Q: What is the target, and where is its site?

A: It is an HxlR-like transcription factor from Microbacteriaceae. The site combines helices near its C-terminus with a loop and flanking helix residues from earlier in the chain.

Q: The target sequence is: MKKTLRSDCPIAASLDILGDRWTMLILRDMLLGGKSQFGEFAAAEGVATNILADRLATLVERGIIERVPDEADRRKYHYRVLRPGVELLPVIAELVVWGVKNTDVPPSAEFESMLNSDTRAAFVGERTKQLLAQI

The starting minibinder, of 87 residues, is: SELREVAEEVHEKMKEEIAKHGGEMSKKTGLKIMKEIAEEMQKKAPKIEIEFKIVKVDGKLIFIFNLEIDGQFILFLLVAKEKPDDN

Folding the sequences together gives this model.
Amino acid sequence: MKKTLRSDCPIAASLDILGDRWTMLILRDMLLGGKSQFGEFAAAEGVATNILADRLATLVERGIIERVPDEADRRKYHYRVLRPGVELLPVIAELVVWGVKNTDVPPSAEFESMLNSDTRAAFVGERTKQLLAQI
Amino acid sequence: SELREVAEEVHEKMKEEIAKHGGEMSKKTGLKIMKEIAEEMQKKAPKIEIEFKIVKVDGKLIFIFNLEIDGQFILFLLVAKEKPDDN
């Protein structure tokens, strides 16, 4: 991530963090799937390990996630979403809605929950509680 | 993955039950159906934890399922109109 300011626009500032496909897929995996380990992130997408490592490092630097030692296996570690990361859940949900409407991707059960405004709000609420309880 | 396959099966089963009831369901009937689906799936996938509940919102029932194994989870919701209890 650049250290220099380009614009005071909050959209532009957000894209400095989120404006990368791998970053958004990592966040999908954490926020929607509960994935926490390096080898679990974007596995179906074929991301190169150096790219994945770089994106995770950026998310840690920006305070979106943290890297923690695994309590059960000290030689392993996992990543945990912090509150600023949990706050991206409504953004991810709206991205799902837009993607289903404007592309040919069929929704799975989880994504179908986001298409109705009532179930989308309930989904975000329930998942937010679940994720915050793990911090 | 097994978690995703089980979640899709639970979702399809509940969706079918909602359709059988014309998109309307009492809370009592909904809870009974969710319990039956969860118990059936628990036999097939004993390592997957299945939690469920119903929330009422503006004359609707929101059916909530959370499936979890080894810290990974899938959450999905379905909606039906609320019907008075059959009591």
């Amino acid at each position: 991530m650049k250290k220099t300011l380009r614009s005071d626009c909050p959209i532009a500032a957000s894209l400095d963090i989120l404006g990368d496909r791998w970053t958004m897929l990592i966040l999908r995996d954490m926020l929607l799937g509960g994935k926490s380990q390096f080898g679990e992130f974007a596995a179906a997408e074929g991301v190169a390990t150096n790219i994945l490592a770089d994106r995770l490092a950026t998310l840690v630097e920006r305070g979106i996630i943290e890297r923690v030692p695994d309590e059960a296996d000290r030689r392993k570690y996992h990543y945990r979403v912090l509150r600023p990361g949990v706050e991206l859940l409504p953004v991810i949900a709206e991205l799902v809605v837009w993607g289903v409407k404007n592309t040919d991707v069929p929704p799975s059960a989880e994504f179908e929950s986001m298409l109705n405004s009532d179930t989308r709000a309930a989904f975000v609420g329930e998942r937010t509680k679940q994720l915050l309880a793990q911090i | 993955s097994e978690l995703r396959e089980v979640a899709e099966e639970v979702h399809e089963k509940m969706k079918e039950e909602i359709a059988k009831h014309g998109g309307e369901m009492s809370k009592k009937t909904g809870l009974k159906i969710m319990k039956e689906i969860a118990e059936e799936m628990q036999k097939k996938a004993p390592k997957i934890e299945i939690e469920f509940k119903i929330v009422k919102v503006d004359g609707k029932l929101i059916f909530i399922f959370n499936l979890e194994i080894d810290g990974q989870f899938i959450l999905f919701l379905l909606v039906a109109k609320e019907k008075p209890d059959d009591n």

How do they meet?

A: All structures and outcomes here are computed, not measured. The binder's third strand makes backbone hydrogen bonds to target G33 and S113 and lays hydrophobic side chains against target F123 and R127. Its first helix covers target A109, while binder K15, K53 and K60 form salt bridges with target E112, E126 and D118, respectively. Each design is built from and compared with the best so far, the incumbent.

Q: What does G71Y/F73K do?

A: Binder G71, in a loop, grazes target G34. F73, on strand 3, contacts target L32, G33, G34, R127 and Q130. The pair is computed to be strongly unfavorable, with no reliable pose. Losing hydrophobic packing at 73 could explain this, but the tyrosine may contribute.

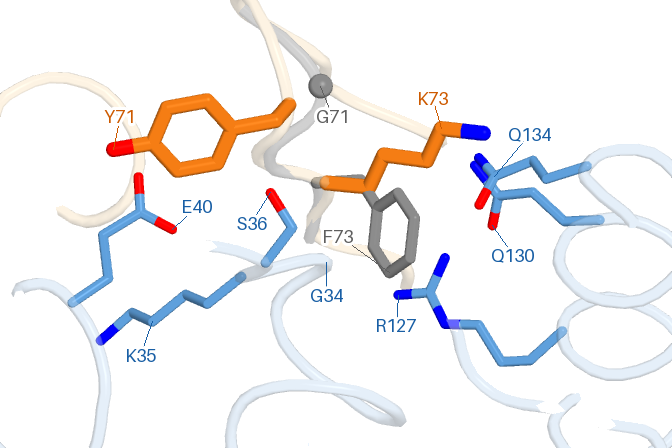
G71Y/F73K overlaid on the incumbent's pose, with old side chains gray, new ones orange and target residues, including G34, R127 and Q130, blue. These views use one predicted model apiece and draw its polar contacts as dashes; some don't hold up in repeat predictions, and the text doesn't count them.

Q: What about E8M, in helix 1?

A: E8 rests against target S108 and A109 and hydrogen-bonds to the A109 backbone. The mutation is computed to be unfavorable. Methionine finds no lasting contact, and binder F76 leaves target A109, suggesting that glutamate's hydrogen bond anchors this region.

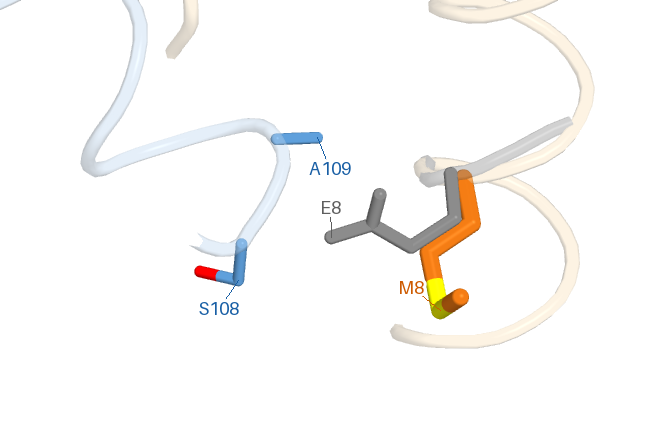
E8M beside target S108 and A109.

Q: And I64R/L75R?

A: I64, on strand 2, touches target E126, and L75, on strand 3, touches target F123 and R127. This design comes out strongly unfavorable and cannot be placed with confidence. Long, charged side chains probably disrupt the packing, though their separate effects are unknown.

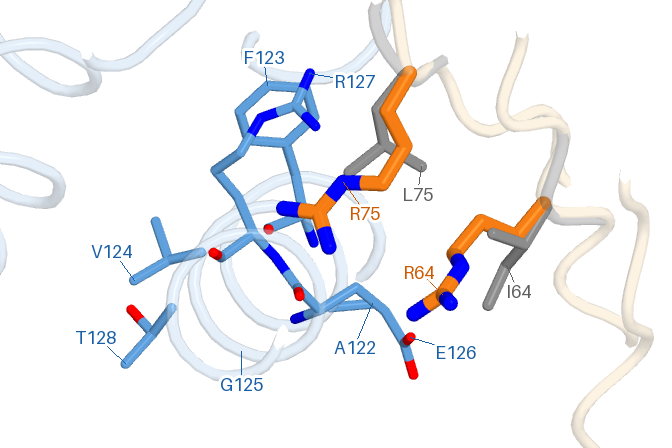
I64R/L75R overlaid on the incumbent's pose near target F123, E126 and R127.

Q: How does G71A fare?

A: The loop glycine only brushes target G34, and replacing it is computed to be unfavorable. Alanine keeps that light touch. Binder Q72 loses target K35, while binder N66 and L75 gain target Q130 and E126. These contacts give no clear explanation; the loop may prefer glycine's flexibility.

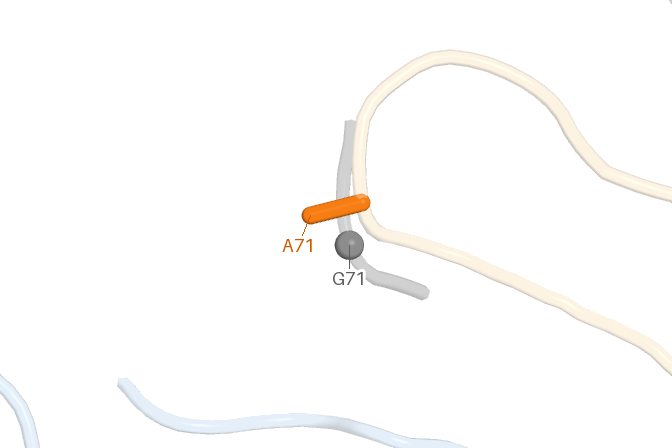
G71A, with no target residue near enough to draw.

Q: What happens with L77E?

A: L77, on strand 3, lies against target S113, T119, A122 and F123, with its backbone bonded to S113. The computed effect is strongly unfavorable, and no dependable pose emerges. Burying a carboxylate in this largely nonpolar patch is probably costly.

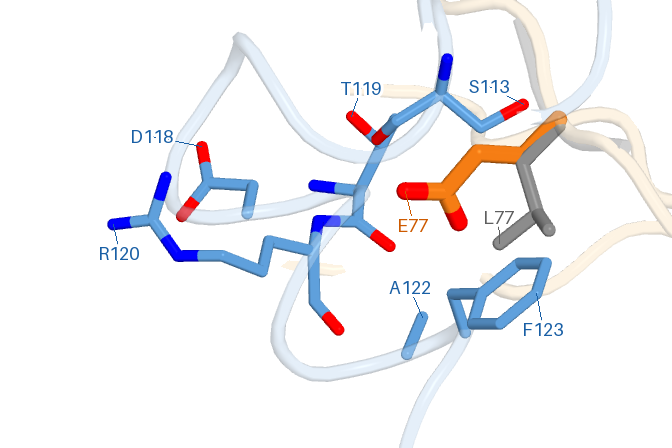
L77E overlaid on the incumbent's pose near target S113, T119, A122 and F123.

Q: And E8F/E68D?

A: E8 holds target S108 and A109, whereas E68, on strand 2, has no regular partner. Together the mutations are computed to be unfavorable. Neither new residue engages the target, binder F73 loses its backbone bond to target G33, and binder E12 nears the like-charged target E112. A lost anchor at 8 would fit E8M, though E68D may matter too.

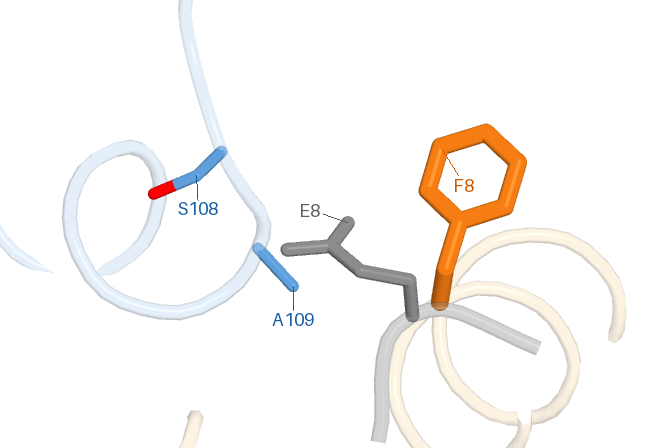
E8F beside target S108 and A109.

Q: What of I62N/E68K?

A: I62, on strand 2, sits against target D118 and A122, while E68 has no steady contact. The prediction is unfavorable. N62 merely skims target T119 and A122, and K68 finds no partner. Reduced packing at 62 is a plausible cause, but it is not isolated.

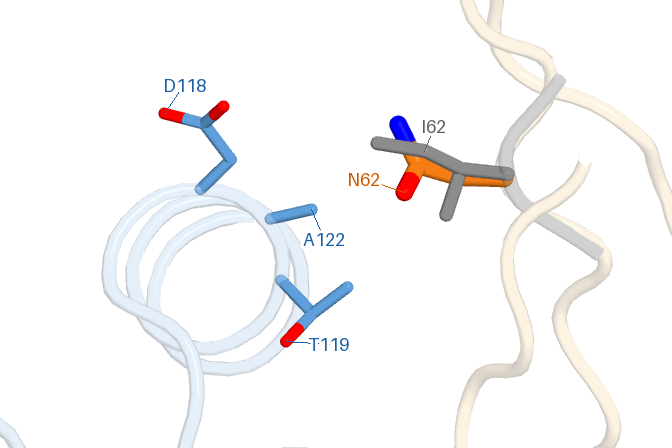
I62N beside target D118, T119 and A122.

Q: What does F73M do?

A: F73 spans target L32 through G34, R127 and Q130, with a backbone bond to G33. Methionine is computed to be favorable, and this design becomes the incumbent. M73 keeps that bond and contacts target G33 and R127. Binder L75 gains target E126, while binder I64 and I74 lose contacts. A flexible hydrophobic chain may fit more comfortably than the ring, despite touching less.

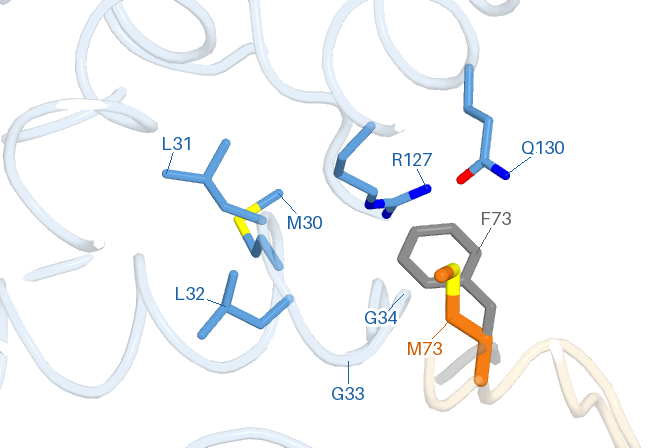
F73M among target L32, G33, G34, R127 and Q130.

Q: And M73S?

A: M73 nestles against target G33 and R127. Serine there is computed to be strongly unfavorable. It keeps the backbone bond and adds a hydrogen bond to target R127, but the packing disappears, and binder Q72 loses target K35. A polar contact apparently cannot replace nonpolar bulk here.

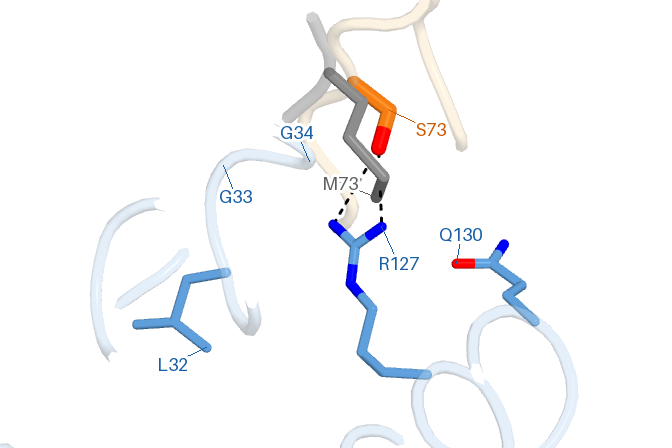
M73S near target G33, R127 and Q130.

Q: How does E8M behave on this incumbent?

A: E8 still contacts target S108 and bonds to the A109 backbone. The computed result is again unfavorable. M8 only grazes target A109, and binder F76 loses that residue, supporting the anchoring interpretation.

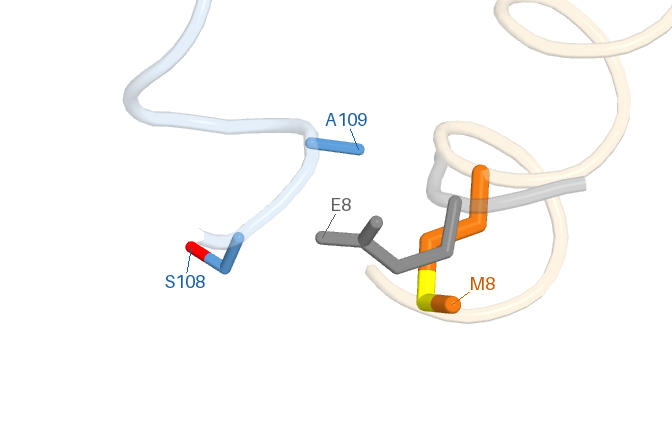
E8M next to target S108 and A109.

Q: What about L75D?

A: L75 now lies across target F123, E126 and R127. Aspartate is computed to be strongly unfavorable, leaving no trustworthy pose. It likely strips hydrophobic cover from target F123 and brings negative charge close to E126.

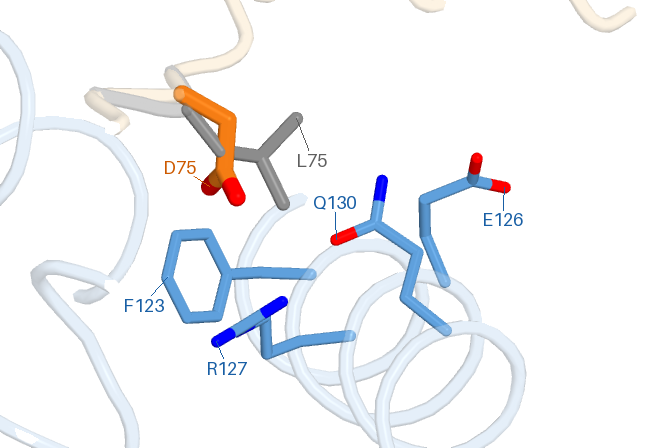
L75D overlaid on the incumbent's pose near target F123, E126 and R127.

Q: And L75M/L77A?

A: L75 covers target F123, E126 and R127, and L77 covers target S113, T119, A122 and F123. The combination is computed to be favorable and joins F73M in the incumbent. M75 meets target F123 and E126; A77 keeps the backbone bond to target S113 and touches T119. Binder I62 gains packing against target A122. Less bulk at 77 may let the sheet settle, but neither mutation can be credited alone.

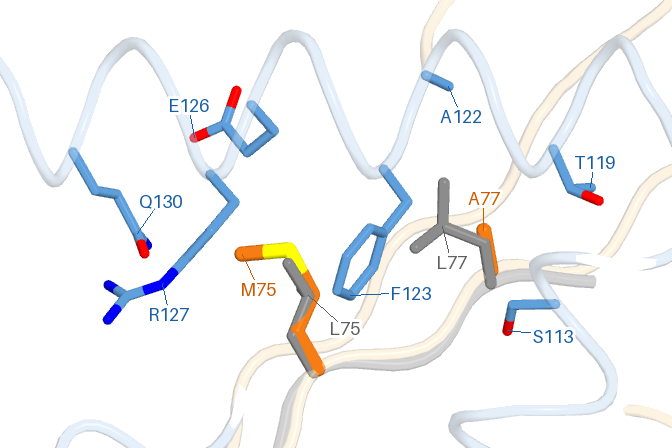
L75M/L77A beside target S113, T119, F123 and E126.

Q: What does F76L, between those positions, do?

A: F76 leans on target A109. The mutation is computed to be favorable and is carried forward. Leucine keeps that contact, while binder H11 and I64 gain packing against target E112 and E126, and binder N66 hydrogen-bonds to target Q130. Binder M73 gives up a contact with target G34. The smaller side chain may let neighboring parts seat better.

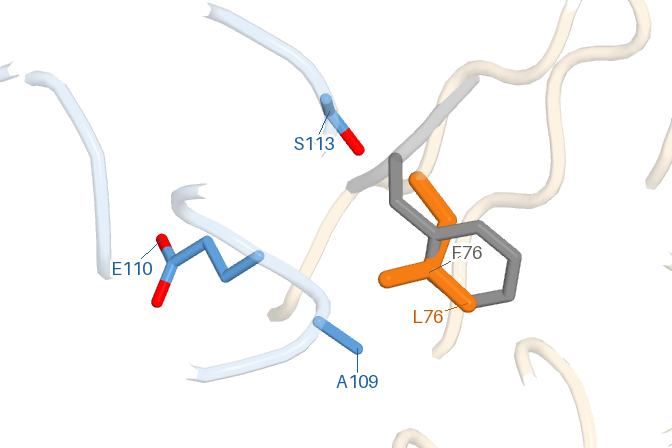
F76L near target A109, E110 and S113.

Q: How about V55I/Q72N?

A: V55, on strand 1, just reaches target E126, and Q72, on strand 3, rests on target K35. The pair is computed to be about neutral, so the incumbent stays. I55 packs against target E126 as binder I64 loses it, and N72 hydrogen-bonds to target E40 instead of touching K35. The exchanges may cancel.

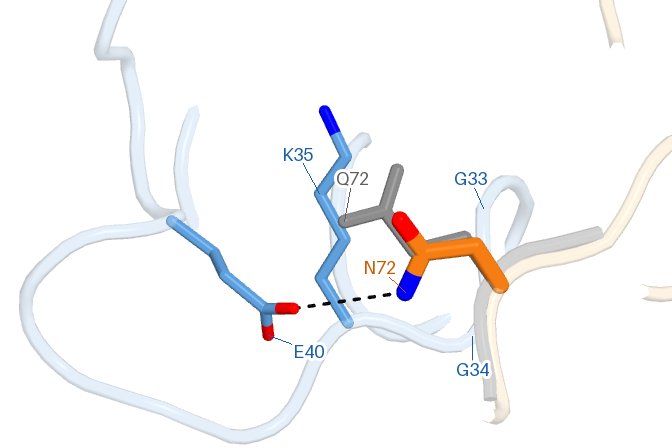
Q72N near target K35 and E40.

Q: And A7R, in helix 1?

A: A7 makes only glancing contact with target A109. Arginine is computed to be strongly unfavorable. It packs against target A109 and E110, binder R4 forms a salt bridge with E110, and binder Q72 bonds to target E40. However, binder E8 and H11 both lose target A109, so the added bulk probably dislodges the helix's anchor.

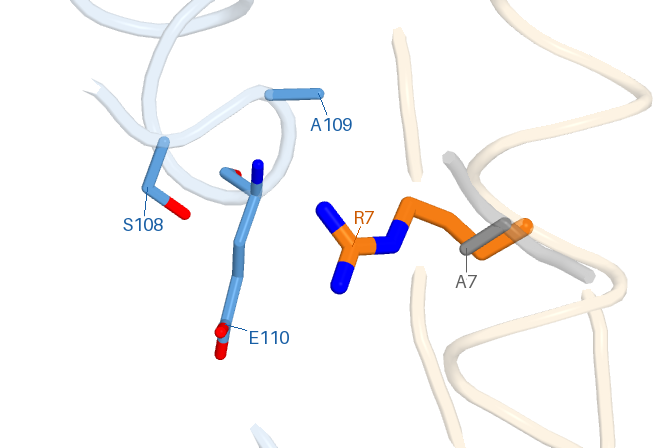
A7R beside target S108, A109 and E110.

Q: What happens with A77D?

A: A77 touches target T119 and bonds through its backbone to target S113. The prediction is strongly unfavorable, with no reliable placement. As with L77E, this patch seems to reject a buried acid.

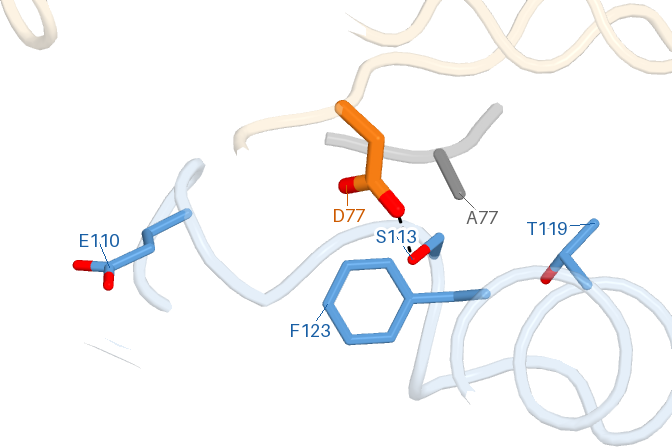
A77D near target S113, T119 and F123.

Q: And Q72R?

A: Q72 lies against target K35. The computed effect is roughly neutral, and the incumbent is kept. Arginine only brushes target G33, K35 and E40, suggesting that this side chain contributes little.

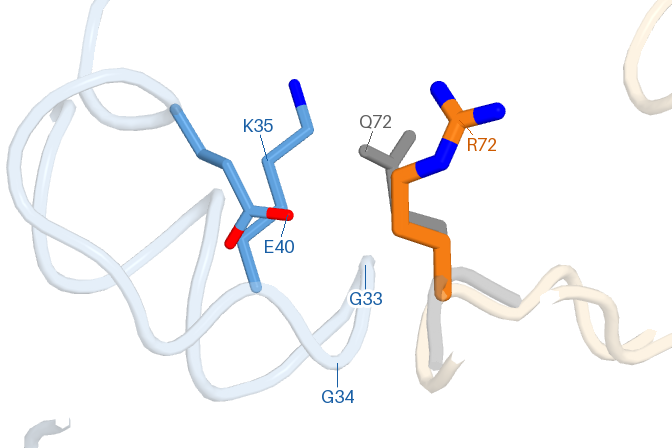
Q72R near target G33, K35 and E40.

Q: What does I62L/I74Q do?

A: I62 contacts target D118, T119 and A122, and I74, on strand 3, contacts target E110. This design is computed to be strongly unfavorable. The pose shifts: L62 retains only target A122, Q74 grazes target G33, binder E8 loses target A109, and binder D58 approaches the like-charged target D118. Either isoleucine, or both, may help hold the binder in register.

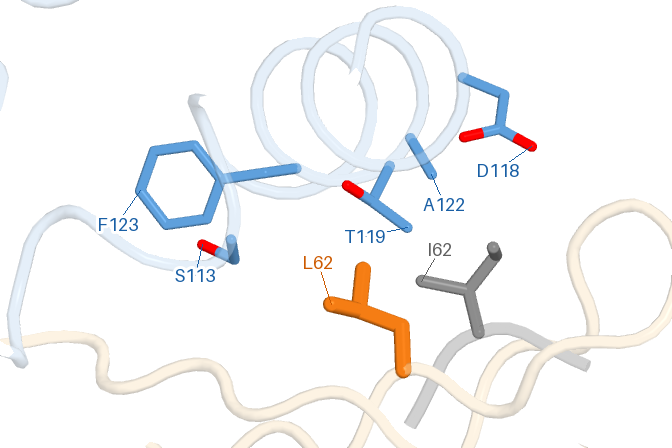
I62L beside target D118, T119 and A122.

Q: Which design is best overall?

A: The one carrying F73M/L75M/F76L/L77A, which is computed to be far more favorable than the start and has a confidently predicted interface. Its sequence is: SELREVAEEVHEKMKEEIAKHGGEMSKKTGLKIMKEIAEEMQKKAPKIEIEFKIVKVDGKLIFIFNLEIDGQMIMLALVAKEKPDDN

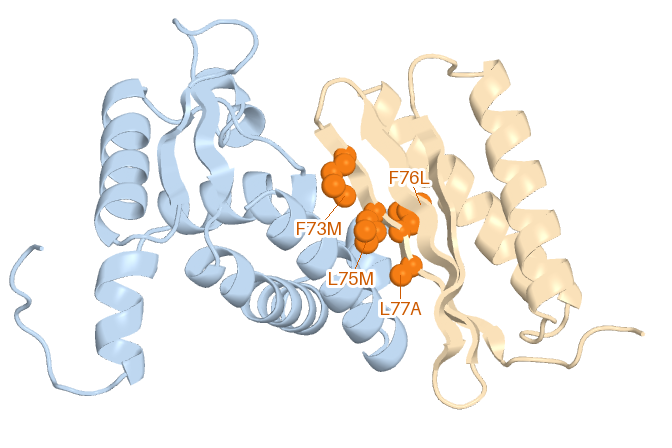
The final complex, with the target pale blue, the binder pale orange and side chains that differ from the start as orange spheres.

Q: What does this target want from a binder?

A: The predictions favor a nonpolar third strand whose backbone bonds to target G33 and S113. That means methionine at binder 73 against target G33 and R127, methionine at 75 over target F123 combined with alanine at 77, and leucine at 76 against target A109. Around it, they favor keeping binder E8 for its hydrogen bond, a small residue at 7, glycine at 71 and, less certainly, the isoleucines at 62, 64 and 74. Binder position 72 appears tolerant of other polar side chains.

They disfavor acids at binder 75 or 77, serine at 73, hydrophobic replacements at 8 and arginine at 7. Positive charge at 73 or 75 is also suspect, though seen only in paired mutations. Added contacts are not expected to help when they displace the anchors already in place.